# Redesigning a minibinder for a gas vesicle protein

The target is a gas vesicle protein from an unclassified Mesorhizobium.

Target sequence: MDDQSQNEAARSAIEDRTDAFIRSLAEYANGAGLGVGITVLSHGMLVSGITMSNVDFFKQAKDKWSEATPLNGASEVAEDAKKLLLGHADNMMQLMRDFNAKGRDQDPPDFDLPVYLHLQDARIMAPGQPSIKVDYWRCRIDQISGFTLGQITD

Starting binder: SPLGVPLRLGGLDDPEEREGYLRYAEYMAARNDRLADELERSPEGRTPAGRELIRVLRFLRDIFREVVRQIREVRARD

Backbone model:
């Protein structure tokens, strides 16, 4: 099996395990910045939020992390660790920008199958527990066992 | 909006991504419009399933047309 055949087999296996509608919403978010309210079931928890692009997710996460107060005050080690984390976020953003630009430049546009769904204004709900608000959430599409359109709010 | 809630667009403060979003949304609106028209002229479009697919394609067209409109509005304010 050559590399092209192996890639086609891997793509087919992902398509078998993931919901095509969720993949489309992830693509629309990455491709056009489209935000849609959705609630997904993953690992026994409901996660509710608004879809967002992968690039925007890391941009917002980086901005939030850059504003974070170091854990034990301003030590040189803590500041060095923060810089490394922010640099990693920049690398991830650039890879995702390049990936999305490549996908948009094809005719027709061709985004590889998304692996993750990114949510903003998210709420995590587990049985018997108060809900937890988070600004941003990233989850694997192949770990979503159910969904409905619409964001659950207070 | 067609989804019963306002469409939310994110990341529009990034001009490079915004231009990419615009190009993609314009393509998707035109593609879904064309596919719906092609299906409507075919025998497959006369079936109940075909008529429903036409509705879905035109719904998506309208969503992406609204995305284009909102991106152009943001662009004009810059």
């Amino acid at each position: 099996m050559d590399d092209q055949s192996q890639n086609e087999a891997a793509r087919s296996a992902i398509e078998d395990r993931t919901d095509a509608f969720i993949r489309s919403l992830a693509e629309y978010a990455n491709g056009a910045g489209l935000g849609v309210g959705i609630t997904v079931l993953s690992h026994g928890m409901l996660v509710s939020g608004i879809t967002m692009s992968n690039v925007d997710f890391f941009k917002q996460a980086k901005d939030k992390w850059s504003e974070a107060t170091p854990l034990n005050g301003a030590s040189e080690v803590a500041e060095d660790a923060k810089k490394l984390l922010l640099g990693h976020a920049d690398n991830m953003m650039q890879l995702m920008r390049d990936f999305n630009a490549k996908g948009r430049d094809q005719d027709p546009p061709d985004f590889d199958l998304p692996v993750y769904l990114h949510l903003q204004d998210a709420r995590i709900m587990a049985p018997g527990q108060p809900s937890i608000k988070v600004d941003y959430w990233r989850c694997r599409i192949d770990q979503i066992s159910g969904f409905t359109l619409g964001q659950i709010t207070d | 909006s067609p989804l019963g809630v306002p469409l939310r667009l994110g990341g529009l403060d990034d001009p490079e991504e915004r231009e990419g979003y615009l190009r993609y949304a314009e393509y998707m609106a035109a593609r879904n419009d064309r596919l719906a028209d092609e299906l409507e002229r075919s025998p497959e479009g006369r079936t109940p399933a075909g008529r429903e697919l036409i509705r879905v394609l035109r719904f998506l067209r309208d969503i992406f047309r609204e995305v284009v409109r909102q991106i152009r509005e943001v662009r004009a304010r810059d």

Every structure and change in binding described here comes from computational prediction, not measurement.

Step 1. Compared with the parent (the best design so far, here the starting one), the binder carrying E17K+L60N shows a large predicted loss of affinity. No reliable pose emerges. In the parent, E17 forms salt bridges with the target's R97 and R104, while L60 only grazes target Y28. Lysine could be repelled by those arginines, and asparagine could destabilize the binder's second helix, but the two effects can't be separated.

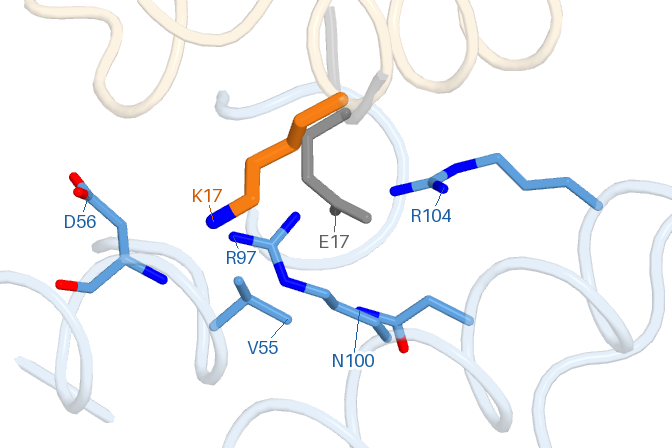
E17K overlaid on the parent's pose near target V55, R97 and R104, with the old side chain gray, the new one orange and target residues blue. These views use one predicted model apiece and draw its polar contacts as dashes; the text follows the consensus of the predictions, so the two can differ.

Step 2. Given R8V+G10R, the variant is expected to fall short of the parent. In this binder loop, V8 keeps the backbone hydrogen bond to target G35 but loses the salt bridge to D121. R10 reaches target D56, Q60 and Q120, yet gives up the glycine's backbone bond to G33. The new side-chain contacts apparently don't repay those losses.

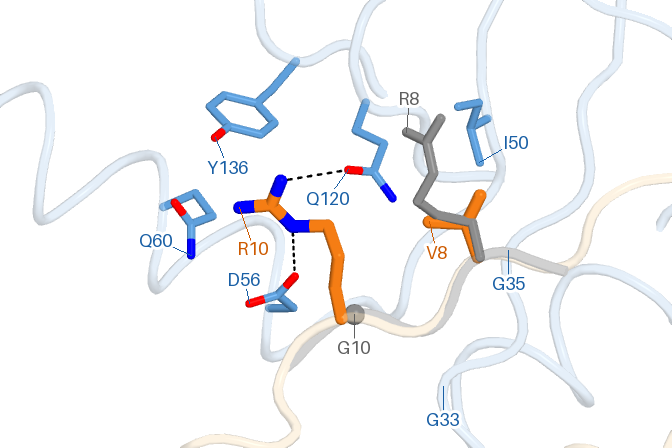
R8V+G10R with target G33, G35, I50, D56 and Q120.

Step 3. Introduce L7V+L9K and what you get is a predicted decline in binding. L9 packs against target L34 and L7 brushes it, whereas neither replacement holds a steady contact. The binder shifts, and its loop loses the backbone bonds to target G33 and G35. Greasy packing around L34 may be what keeps that loop aligned.

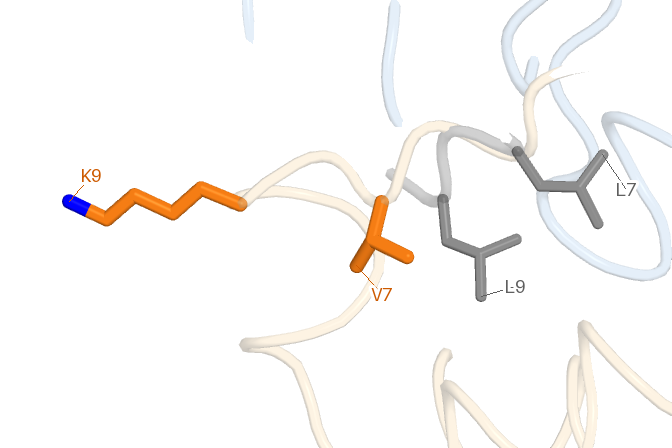
L7V+L9K, with the old binder overlaid on the new pose.

Step 4. When R8S+D14H is introduced, modelled binding holds about steady. S8 retains only the backbone bond to target G35, and H14 trades a salt bridge with target R97 for a hydrogen bond to D56. The lost charge pairs seem dispensable or compensated. With no gain, the parent stays.

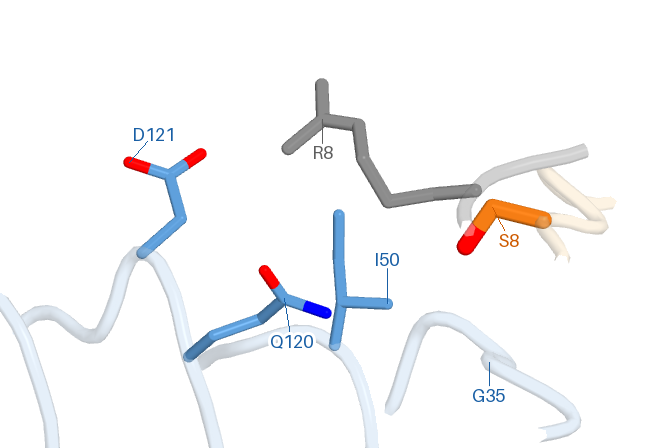
R8S with target G35, I50, Q120 and D121.

Step 5. If R8F+F64R were made, binding would probably be severely compromised. The prediction finds no trustworthy pose. Phenylalanine at 8 can't pair with target D121, and arginine at 64 puts a charge where a ring packs against target Y28. Since position 8 has just tolerated serine, F64R is the likelier cause, though it isn't tested alone.

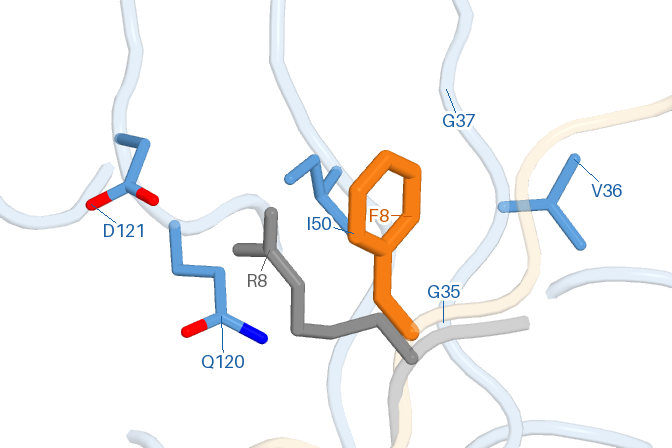
R8F overlaid on the parent's pose beside target G35, I50 and D121.

Step 6. Following R8Y, predicted affinity increases. Tyrosine keeps the backbone bond to target G35 and the packing against G35 and I50, but drops the D121 salt bridge. A ring may suit the nonpolar I50, although the contacts offer no clear explanation for the gain. This variant becomes the parent.

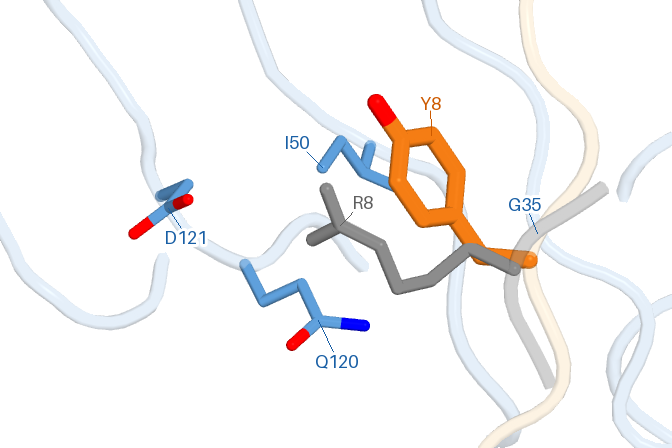
R8Y with target G35, I50, Q120 and D121.

Step 7. Against the new parent, the binder carrying G20Y+Y21H shows a gain in predicted affinity. In the binder's first helix, G20 offers just a backbone bond to target R104. With the pose shifted, Y20 lies against target G31, M96, F99 and F111, and its backbone bonds to N100. H21 gives up tyrosine's hydrogen bond to target S53 and bonds to the backbone of G31 and G33. Covering a hydrophobic patch and satisfying exposed backbone could both help, and both substitutions carry forward.

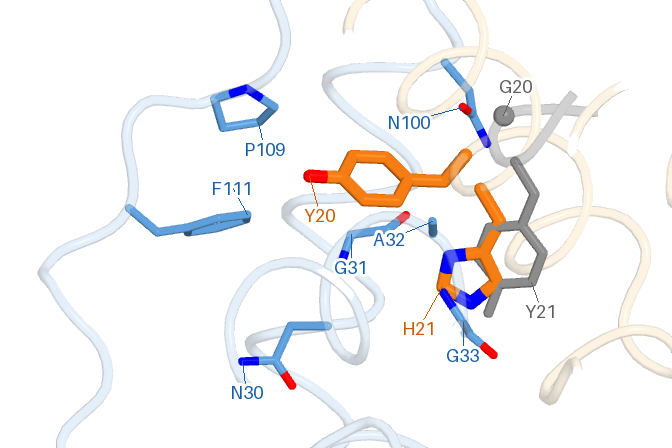
G20Y+Y21H with target G31, A32, G33, N100 and F111.

Step 8. With H21M+Y27V, the variant is expected to fall far short of the parent. Methionine can't reproduce histidine's bonds to the target backbone and touches only A32. Farther along the helix, Y27 rests on target D107 and P108, while the smaller valine reaches only P108. Either loss could contribute.

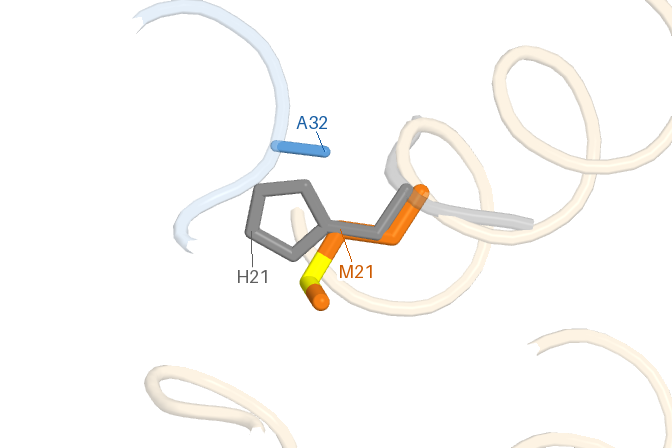
H21M beside target A32, with the old binder overlaid on the new pose.

Step 9. Make L9I+Y27N and the result is a steep drop in predicted binding. Isoleucine, branched closer to the backbone, loses leucine's packing on target L34, and the small, polar N27 finds no lasting partner. The pose shifts, plausibly because packing weakens at two separate sites at once.

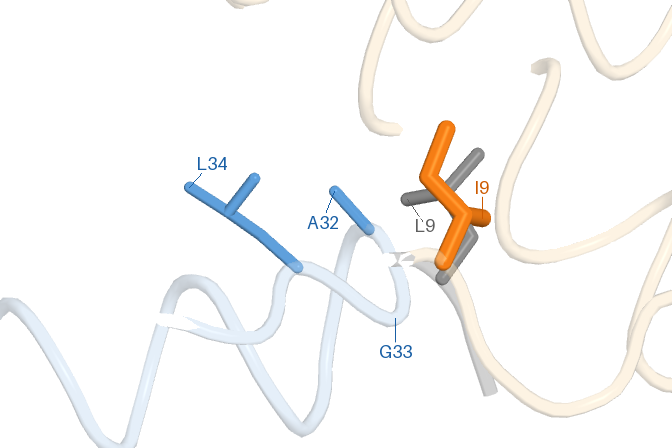
L9I with target A32, G33 and L34.

Step 10. When Y20S+H21Y goes into the parent, modelled binding declines. Serine barely reaches target G31 and leaves M96, F99 and F111 behind. Y21 bonds to target S53 in place of the G31 and G33 backbone, and the binder moves. This largely undoes step 7, without showing which position matters more.

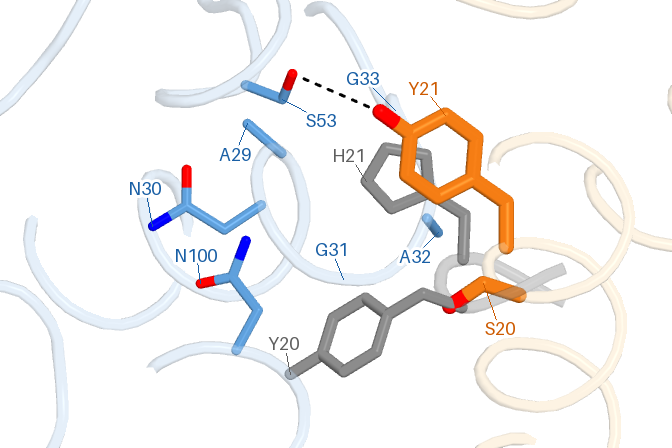
Y20S+H21Y with target G31, A32, G33, S53 and N100.

Step 11. If Y8S were made, binding would probably be almost untouched. Serine lets go of target I50 but keeps the backbone bond to G35. That suggests the ring adds little here, and that the backbone does much of this position's work. The parent keeps Y8.

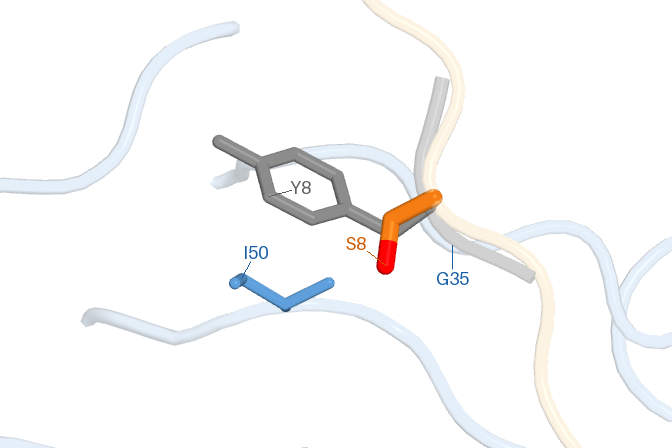
Y8S with target G35 and I50.

Step 12. After Y27I, computed affinity is roughly maintained. Isoleucine leaves target D107, stays on P108 and picks up F99, so a sizeable aliphatic side chain seems able to stand in for the ring. The parent is unchanged.

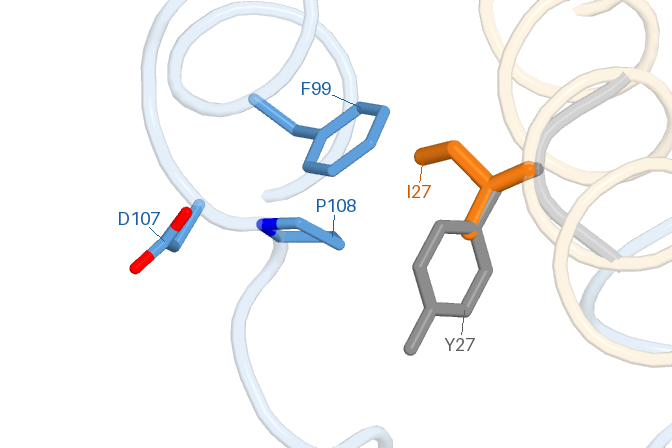
Y27I with target F99, D107 and P108.

Step 13. Relative to the parent, the binder carrying E26M+Y27F shows a predicted loss of affinity. M26 forfeits the glutamate's salt bridge to target R104, and F27 moves from target D107 and P108 to P109. Binder E16 also loses its hold on target R97. Removing the acid beside R104 is a plausible cause, but the altered ring may share the blame.

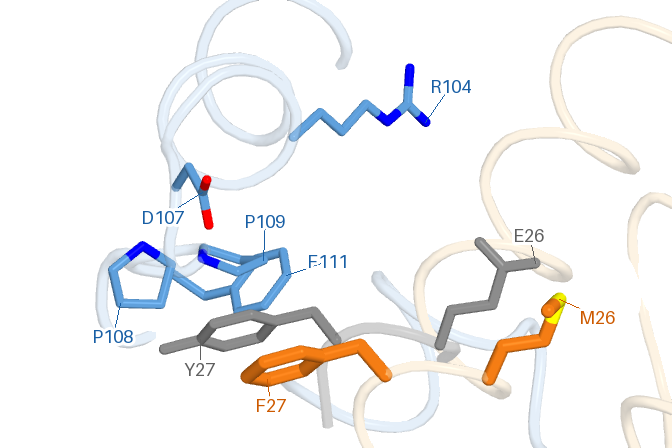
E26M+Y27F with target R104, D107, P108 and P109.

Step 14. Given R23A, the variant is expected to roughly equal the parent. Arginine hydrogen-bonds to the backbone of target N100, K102 and G103, but sits close to the positive R104. Alanine sheds both the bonds and the repulsion, which may cancel out, and still packs against F99 and R104. R23 stays.

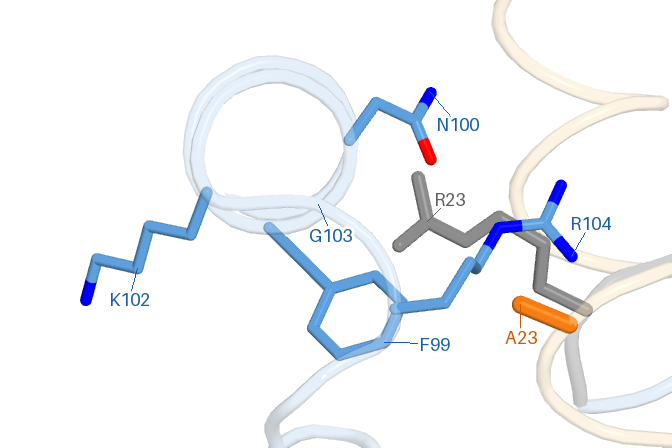
R23A with target F99, N100, K102, G103 and R104.

Step 15. Introduce Y8R+Y27I and predicted binding improves. R8 regains the salt bridge to target D121 and adds a hydrogen bond to Q120, while I27 swaps D107 for a nonpolar patch of target F99, P108 and F111. Y27I alone was neutral, and tyrosine beat arginine in step 6, so the benefit may depend on the pairing or on the pose adopted since then. Both substitutions enter the parent.

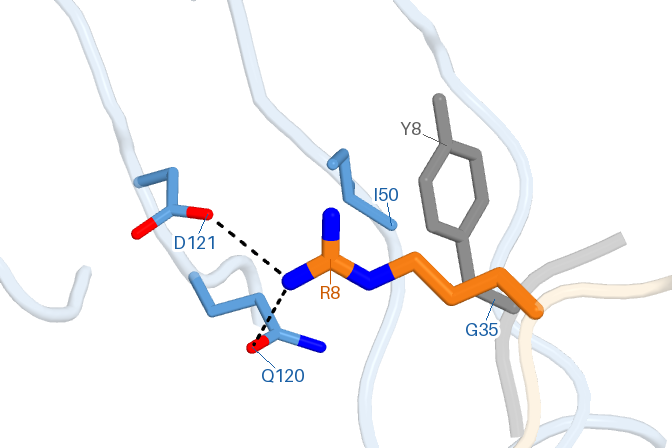
Y8R with target G35, I50, Q120 and D121.

Step 16. When H21Y is introduced on its own, modelled binding declines. Tyrosine still packs along target G31, A32 and G33, and even adds M96 and a bond to S53. However, the hydrogen bonds to the G31 and G33 backbone vanish, as does binder F64's contact with target A32. In this pose, histidine's well-placed polar ring appears to be worth more than extra bulk.

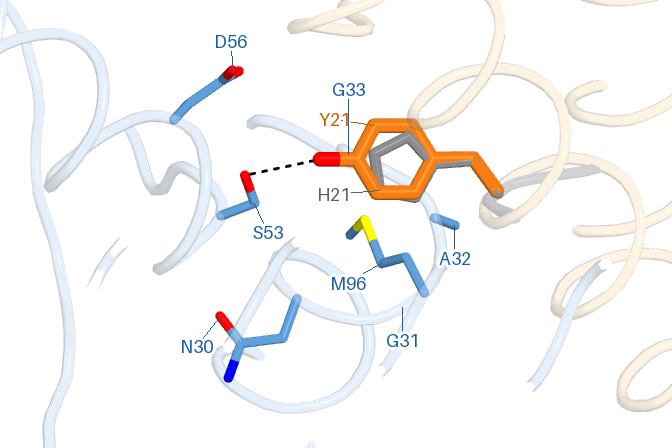
H21Y with target G31, A32, G33, S53 and M96.

The best design is the one from step 15, predicted to bind far better than the start and with a confidently modelled interface. It carries G20Y+Y21H+Y27I, with position 8 back at its original arginine.

Final binder: SPLGVPLRLGGLDDPEEREYHLRYAEIMAARNDRLADELERSPEGRTPAGRELIRVLRFLRDIFREVVRQIREVRARD

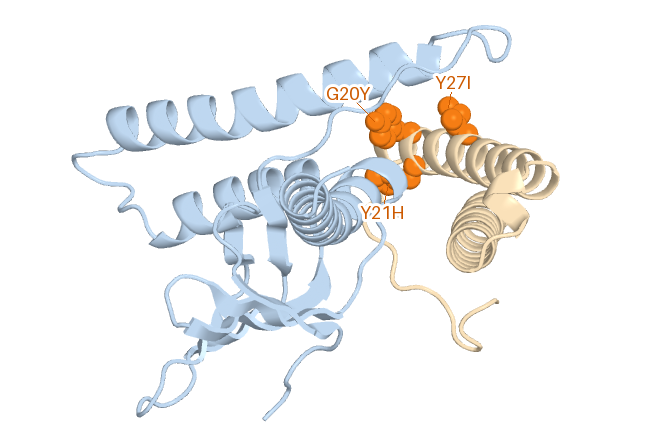
The final complex, with the target pale blue, the binder pale orange and side chains that differ from the start as orange spheres.

So what does this target want? The predictions favor a binder that grips the exposed backbone from target G31 to G35. Binder positions 8 and 10 do this with their own backbone, and H21 does it with its side chain, the best-supported single choice here. Position 8 accepts varied side chains, with arginine reaching target Q120 and D121 in the final pose. Leucines at binder 7 and 9 cover target L34.

The predictions also favor covering the target's nonpolar M96, F99, P108 and F111, using tyrosine at binder 20 and isoleucine or tyrosine at 27. Binder L60 and F64 sit against target Y28, acidic E16 and E26 meet target R97 and R104, and R23 appears optional.

Avoid tyrosine at 21 once Y20 is in place. Other warnings come only from paired substitutions and are less certain: replacing L9 or G10, shrinking Y20, putting methionine at 21 or valine or asparagine at 27, removing the acid at 17 or 26, and placing polar or charged side chains at 60 or 64.